# Reshaping a nanobody against a metallo-beta-lactamase domain protein

Target, a bacterial metallo-beta-lactamase domain-containing protein: MNISAAITVTPILVADLLVEGEVMPVYVHVIDHPDARVLVDTGMTELHPAVVAAFDPLLYPLSRQDFDVAGIDIVVNTHLHADHCGGNHLFADRPIYVQRRELDDARSEDDYTIREWVNAPGLRYVPVDGELDLLPGVRLVPAPGHTPGTQVVVVETGGRPVVICGDAAVWFGELDEPRTEGQQRIRALDPEKVWLAHEHEPWRPGVGHTEDQGPAEPRDGQGWSTT

Starting nanobody: QVKLEESGGGLVQAGGSLRLSCAASGRTSDIIAVGWFRQTPGKERELVAAIRGKSGKTHYADSVKGRFTISRDNAKSTVYLQMNSLKPEDTAVYYCAAVTRIGLWDYWGPGTQVTVSS

Co-folded model of the target and the binder:
Amino acid sequence: MNISAAITVTPILVADLLVEGEVMPVYVHVIDHPDARVLVDTGMTELHPAVVAAFDPLLYPLSRQDFDVAGIDIVVNTHLHADHCGGNHLFADRPIYVQRRELDDARSEDDYTIREWVNAPGLRYVPVDGELDLLPGVRLVPAPGHTPGTQVVVVETGGRPVVICGDAAVWFGELDEPRTEGQQRIRALDPEKVWLAHEHEPWRPGVGHTEDQGPAEPRDGQGWSTT
Amino acid sequence: QVKLEESGGGLVQAGGSLRLSCAASGRTSDIIAVGWFRQTPGKERELVAAIRGKSGKTHYADSVKGRFTISRDNAKSTVYLQMNSLKPEDTAVYYCAAVTRIGLWDYWGPGTQVTVSS
């Protein structure tokens, strides 16, 4: 049985963040699987002062797009930072898969996330301990680094897998030269491509993602302006 | 990788002023924003003011607009909160915090007490 040819991943833009004077996108991902539609992360549907102060976001909430909220069967949170779980409230009555460590940290740490969003009424979290076979050809795999409880979604496509990594890698260079345990695990899967939450295009092995390094980014100065 | 240290808290009479300082050290080139939060017993921390690392854009809570000013000194890697026209309601522990990655506020100082007596 080769179900991988029937599994597709679709990125949906849900916010723009202003980071160091540059616009950084926020994407969520829909997996269309023969057995279920899975949404990986949920974005944000409202502004919070701490998020505005840090990132000055422009939101494109799923609830305000031509998006079939009722058609999602399963939600996965890669982790519980605000820009990944701030739409969870739209999916009450659906199971939300998240690593137990991530849920515990989000609920016990005062400054981890927007706690009110994690604890919105009616949410049905399904805590995961380690790897989980979610659907035939779809696995949840721990990828600690960005947070201790970060997980990625691994999708079998009939060849090399496709990974949806959330913030396990925030930009392409972190997969070109992996440093965290999670980044190393992603590379060890030998993926065809990796969908990041904060890049418009997927990462692909053998493409010169870091060749020009984008705009020059000297890091050795003092003070804020030396980036 | 980033360390934050507050100073300048204390006791002041209503109508008075204080200036808080937040000295940042370590990988300060990674800082996207620095902010001040405050917390009173039994309440969640609330944002008071923030300043973006590159642009210098500022943000203020409505309760402090016109009375508090956030500023920075890039050469000293220090952010200041000038608090004027202080009210008893401003009594709180004030925390400096920084954003260094996509997510939320990931580094925090130990906090400094501000007490405004009537």

The site has several parts. The target's P49–F55 helix meets the binder's CDR2, CDR3 and framework. Target L18, V19 and E20 face CDR1 and CDR2, while CDR3 reaches target M24, H146 and H198. Target D110 and D111 lie beside the framework, and W224, in the target's C-terminal tail, rests among CDR1 and framework side chains.

Residues are numbered sequentially along each chain, without an antibody numbering scheme. All structures and binding changes described here are computational predictions, not experimental observations. Each mutant is made from, and compared with, the best design so far, called the template.

## Mutant 1: I32Y+V34Y

In the binder's CDR1, I32 rests against target V19 and E20, and V34 against target W224. What happens when both become tyrosine?

Result: The mutant is predicted to bind worse, so the starting design remains the template. No reliable pose emerges to show new contacts. Two large rings may fit poorly where compact, branched side chains sat, but neither swap is tested alone.

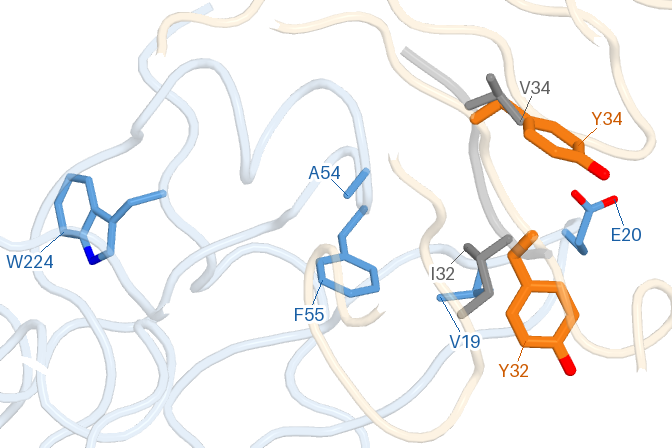
Binder I32Y+V34Y near target V19, E20, F55 and W224, with old side chains in gray, new ones in orange and target residues in blue. Throughout, dashed lines are the polar contacts of just the one model drawn; the discussion ignores those that don't recur across predictions.

## Mutant 2: A50Y+K54R

In CDR2, binder A50 grazes target A53, while binder K54 lies against target E20 and hydrogen-bonds to its backbone. How does the design fare with a ring at 50 and a different positive group at 54?

Result: This pair is computed to be highly unfavorable and is dropped. The mutant cannot be placed on the target with confidence. Tyrosine may crowd the helix, or arginine may fail to reproduce the geometry of lysine's hydrogen bond.

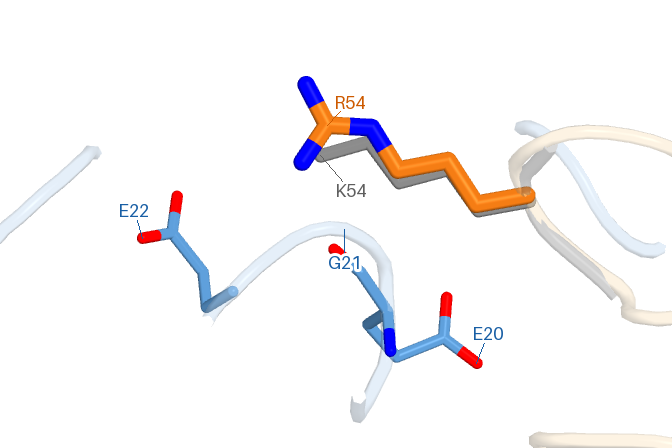
Binder K54R, overlaid on the template's pose, with target E20, G21 and E22.

## Mutant 3: R27H+R52K

Binder R27, in CDR1, has no consistent target partner. Binder R52, in CDR2, hydrogen-bonds to the backbone of target L18 and A54 and leans on A54 and F55. What follows from replacing both arginines?

Result: The swaps are predicted to be tolerated, with about the same binding, and the template stays. H27 also lacks a steady partner. K52 still touches target A54 and trades the backbone bonds for a salt bridge with target D56, while binder S77 gains a hydrogen bond to the backbone of target S225. Gains and losses plausibly cancel.

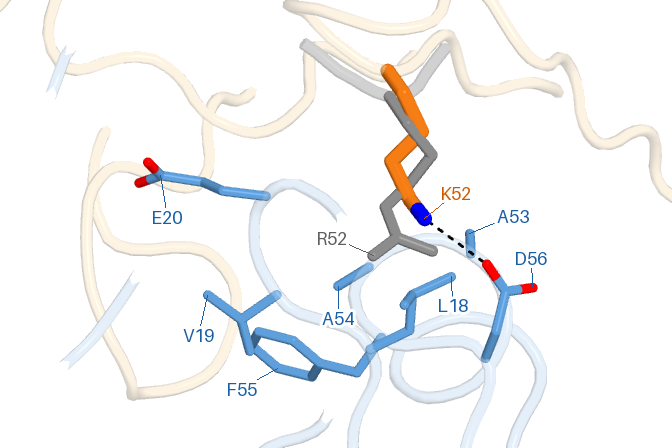
Binder R52K with target L18, A54, F55 and D56.

## Mutant 4: I32T+K57E

Binder I32 contacts target V19 and E20, and K57, in CDR2, forms a salt bridge with target D56. What is the effect of a small polar residue at 32 and a reversed charge at 57?

Result: Predicted binding is essentially unchanged, and the swaps are not kept. T32 retains the contact with target E20, and E57 only brushes target L18. Binder R52 takes over the salt bridge with target D56 and moves its backbone bonding from target L18 and A54 to A53. Binder L104 also gains contact with target F55. These adjustments may offset the charge reversal.

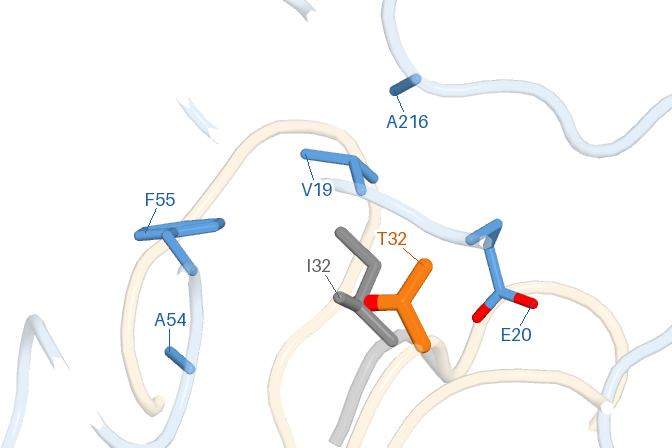
Binder I32T with target V19, E20, A54 and F55.

## Mutant 5: A50E+K54H

Binder A50 sits at the edge of target A53, and binder K54 bonds to the backbone of target E20. Do glutamate and histidine suit these CDR2 positions?

Result: The mutant is expected to be a much weaker binder and is set aside. Its pose is too uncertain to interpret. As in mutant 2, position 50 grows and the lysine disappears, so crowding at the helix, loss of the lysine's bond, or both could be responsible.

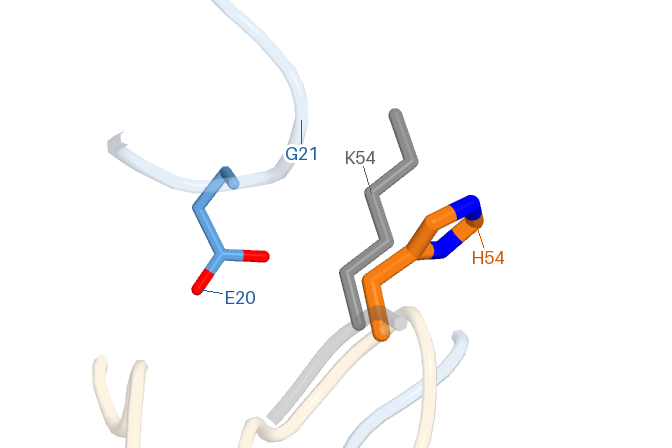
Binder K54H, overlaid on the template's pose, with target E20 and G21.

## Mutant 6: D30L+K54S

Binder D30, in CDR1, makes a glancing contact with target R219. What happens when it becomes leucine and binder K54, the partner of target E20, shortens to serine?

Result: The swaps are expected to hurt, and the template is unchanged. There is no dependable pose, but serine may be too short to reach target E20. This loss occurs with binder A50 intact, which adds suspicion that K54 matters, although D30L could contribute.

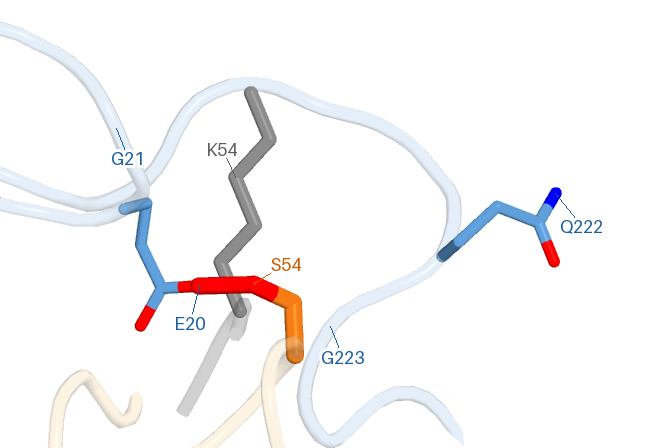
Binder K54S with target E20, G21, Q222 and G223.

## Mutant 7: D30I+G53I

Binder D30 lightly touches target R219, and G53, in CDR2, just reaches target W224. How does isoleucine at both positions change things?

Result: The pair is predicted to be severely damaging and is discarded, with no trustworthy pose to inspect. G53I is a plausible cause, since glycine allows tight turns and close approaches that a beta-branched residue resists. The two swaps are not separated, however.

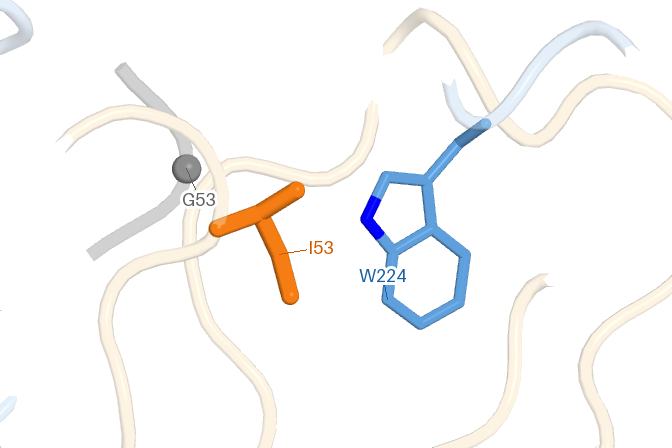
Binder G53I with target W224.

## Mutant 8: D30N+R52Q+S55T

Binder D30 skims target R219, R52 bonds to the backbone of target L18 and A54, and S55, in CDR2, has no lasting contact. What comes of replacing two charged groups with amides and adding a methyl group at 55?

Result: This mutant is predicted to bind better and becomes the template. Q52 keeps the backbone bond to target A54, N30 brushes target P218 and D220, and T55 grazes target G21. Binder K57 now also packs against target D56. A smaller, neutral hydrogen-bond donor may sit more easily beside the helix, but these modest contact changes do not clearly explain the gain or single out a swap.

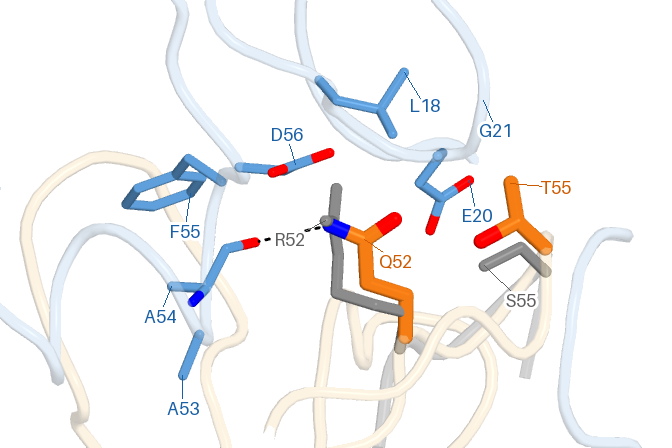
Binder R52Q+S55T with target L18, G21, A54 and D56.

## Mutant 9: V99A+W105F

In the binder's CDR3, V99 touches target F55. W105 lies against target A53 and A54 and hydrogen-bonds to the backbone of target A50. What if both side chains shrink but stay hydrophobic?

Result: The change is computed to be strongly unfavorable and is not carried forward. No clear pose is found. Phenylalanine lacks tryptophan's ring NH donor, and alanine offers less surface than valine, so both swaps could loosen the hold on the helix.

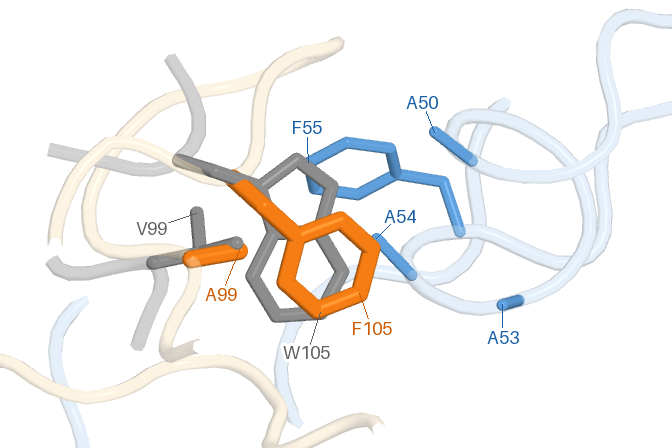
Binder V99A+W105F with target A50, A53, A54 and F55.

## Mutant 10: R101G+W105F

Binder R101, in CDR3, hydrogen-bonds to the backbone of target H146, and W105 to that of target A50. How does W105F fare alongside glycine at 101?

Result: The mutant is predicted to bind far worse, so the template stands. Its placement is again uncertain. Glycine removes a side chain and may make CDR3 floppier, but the swap shared with mutant 9 makes loss of the tryptophan the simpler explanation.

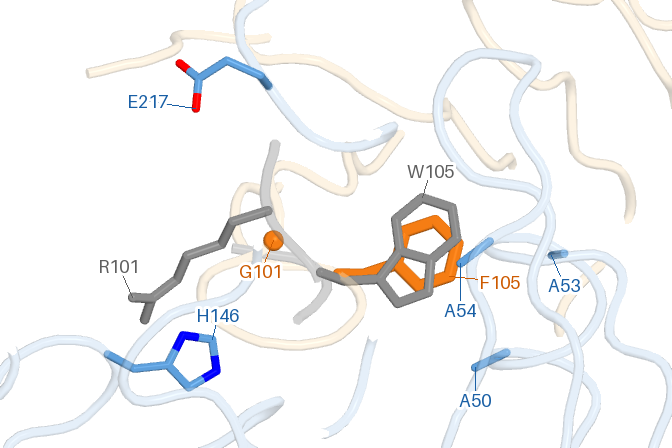
Binder R101G+W105F with target A50, A53, A54 and H146.

## Mutant 11: T28K+L104W

Binder T28, in CDR1, contacts target W224, and L104, in CDR3, contacts target H81. What do larger side chains do here?

Result: The swaps are predicted to be advantageous, and both enter the template. K28 still touches target W224. W104 spans target A50, V51 and F55 on the helix and Y112, T113 and I114 on a nearby loop. The broad indole ring probably fills a largely hydrophobic space between them, though T28K may also contribute.

Elsewhere, binder I102 exchanges target V19 for V170, and binder Q52 and R101 lose their hydrogen bonds to the target backbone, with R101 now touching target P215. Those bonds appear dispensable in this setting.

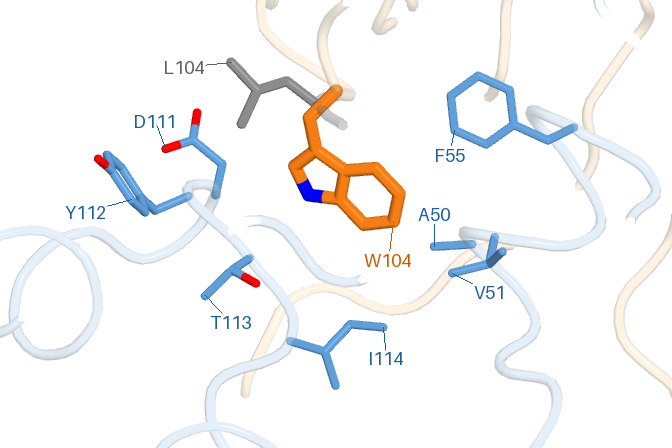
Binder L104W with target A50, V51, F55, Y112, T113 and I114.

## Mutant 12: Q52R+W105F

Binder Q52 now only skirts target L18 and V52–D56, while W105 still bonds to target A50 and covers A53 and A54. What happens when arginine returns at 52 together with phenylalanine at 105?

Result: The combination is expected to hurt greatly and is rejected. R52 bonds to the backbone of target L18, V52, A53 and A54. F105 touches target A50 and A54 but makes no hydrogen bond, and the salt bridge from binder R45 to target D111 disappears. Extra hydrogen bonds at 52 therefore do not ensure a better prediction. W105F has accompanied a large predicted loss with three different partners, which strongly suggests that the tryptophan matters.

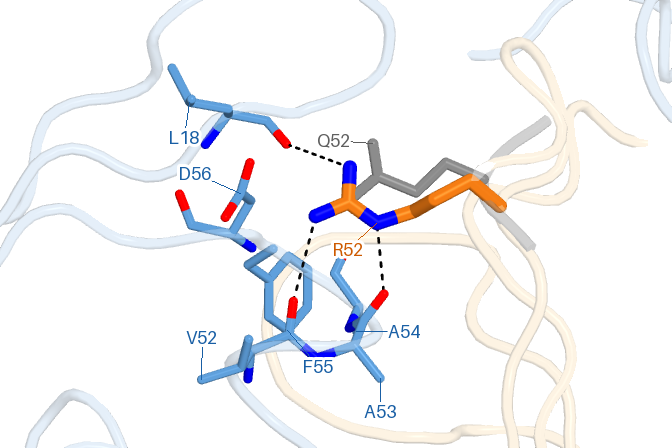
Binder Q52R with target L18, V52, A53, A54, F55 and D56.

## Mutant 13: R27D+I31E+V34I

In the binder's CDR1, R27 has no regular contact, while I31 and V34 both press against target W224. How does the loop respond to two acidic residues and a slightly larger side chain at 34?

Result: A weaker binder is expected, and the template is retained. The pose shifts, and binder positions 24, 31 and 34 all lose target W224. E31 only grazes target E20 and G21, while D27 and I34 find no steady partner. A charge at 31 may disrupt the hydrophobic seat for W224, although the other swaps could share the blame.

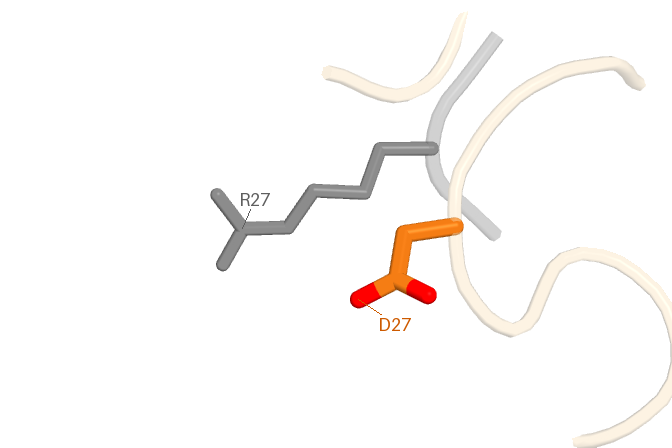
Binder R27D, with the template overlaid on the mutant's pose and no target residue close enough to draw.

## Mutant 14: I102M+W104T

In the binder's CDR3, I102 touches target M24 and V170, and W104 bridges the target's helix and Y112–I114 loop. What is the effect of a flexible methionine and a small polar threonine?

Result: These swaps are computed to be very unfavorable and are left behind. M102 contacts target M24, F55 and P215, and its backbone bonds to target H81. T104 touches target H81 and bonds to the backbone of target D111 and Y112. The new polar contacts probably cannot replace the indole's broad packing, though I102M may carry its own cost.

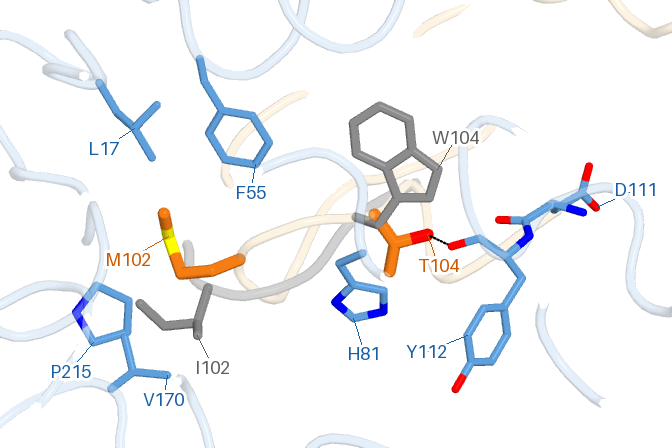
Binder I102M+W104T with target F55, H81, D111, Y112, V170 and P215.

## Mutant 15: N30I+I32H+G103I

In CDR1, binder N30 currently has no stable contact, and I32 touches target V19, E20 and F55. G103, in CDR3, lies just within reach of target F55. What do two new isoleucines and a histidine bring?

Result: The set is computed to be roughly neutral and is not adopted. I30 lies against target E20 and P215–P218, H32 bonds to the backbone of target L18, E20 and A54, and I103 brushes target F55 and H146. Binder V99 loses target A54. The added contacts bring no clear benefit, perhaps because burying polar groups or ordering the tail has a cost.

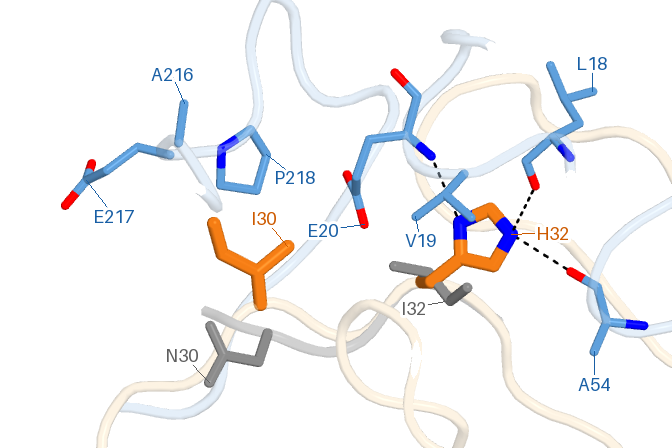
Binder N30I+I32H with target L18, V19, E20, A54 and A216–P218.

## Mutant 16: S29F+T58L

Binder S29, in CDR1, makes faint contact with target E217 and P218, and T58, in CDR2, has no consistent partner. What happens when both small polar residues become hydrophobic?

Result: The mutant is predicted to bind far better and becomes the template. F29 packs against target W224, and the two residues form a backbone-to-backbone hydrogen bond. L58 makes no steady contact. Binder A33 and F37 gain contacts with target A54 and A50, respectively, while the losses include the salt bridge from binder R45 to target D111. A firmer hold on W224 is the likeliest explanation, though an indirect effect of T58L cannot be excluded.

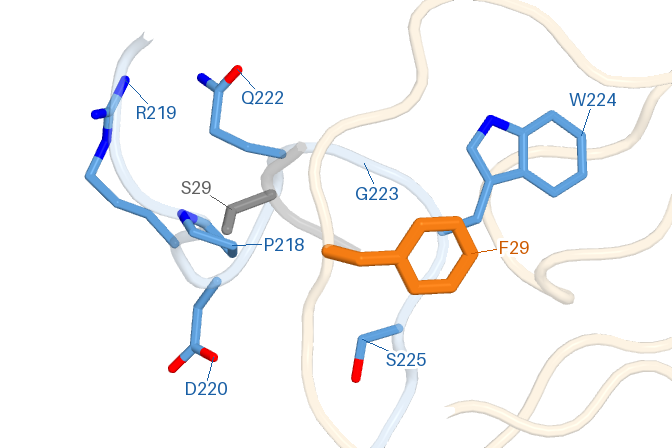
Binder S29F with target P218, G223, W224 and S225.

## What this target wants from a binder

The best design overall is mutant 16: QVKLEESGGGLVQAGGSLRLSCAASGRKFNIIAVGWFRQTPGKERELVAAIQGKTGKLHYADSVKGRFTISRDNAKSTVYLQMNSLKPEDTAVYYCAAVTRIGWWDYWGPGTQVTVSS

It carries T28K+S29F+D30N+R52Q+S55T+T58L+L104W. Its interface is modelled with confidence, and it is expected to be a much stronger binder than the starting nanobody.

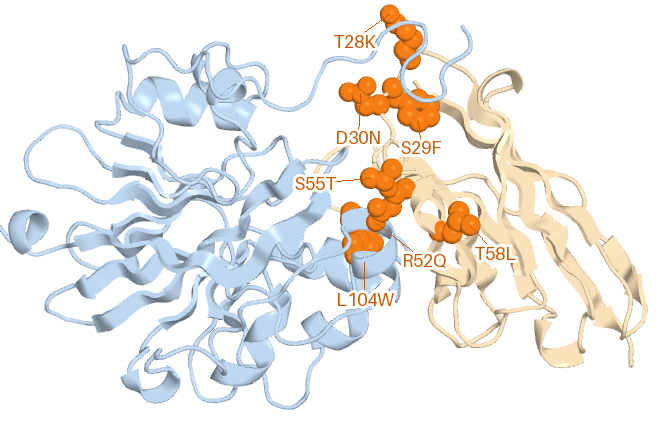
The final complex, with the target in pale blue, the binder in pale orange and side chains that differ from the start as orange spheres.

The predictions favor a hydrophobic seat for target W224, built from an aromatic residue at binder position 29 and the aliphatic A24, I31, V34 and V79. In CDR3 they favor two tryptophans: W104 between the target's helix and Y112–I114 loop, and W105 along the helix, donating a hydrogen bond to target A50. Binder I102 adds nonpolar packing against target V19, M24, F55, V170 and H198.

In CDR2, the favored pattern is small residues at binder positions 50 and 53, with lysine at 54 beside target E20. Position 52 accepts several long hydrogen-bond donors, with glutamine in the best design. The salt bridges from binder R45 and K57 appear less important.

The predictions argue against shrinking either CDR3 tryptophan, enlarging binder positions 50 or 53, replacing K54, placing a charge at 31, or putting tyrosines at both 32 and 34. Because every mutant combines swaps, each of these preferences is an inference. Overall, the predicted gains follow well-placed aromatic packing more closely than added hydrogen bonds.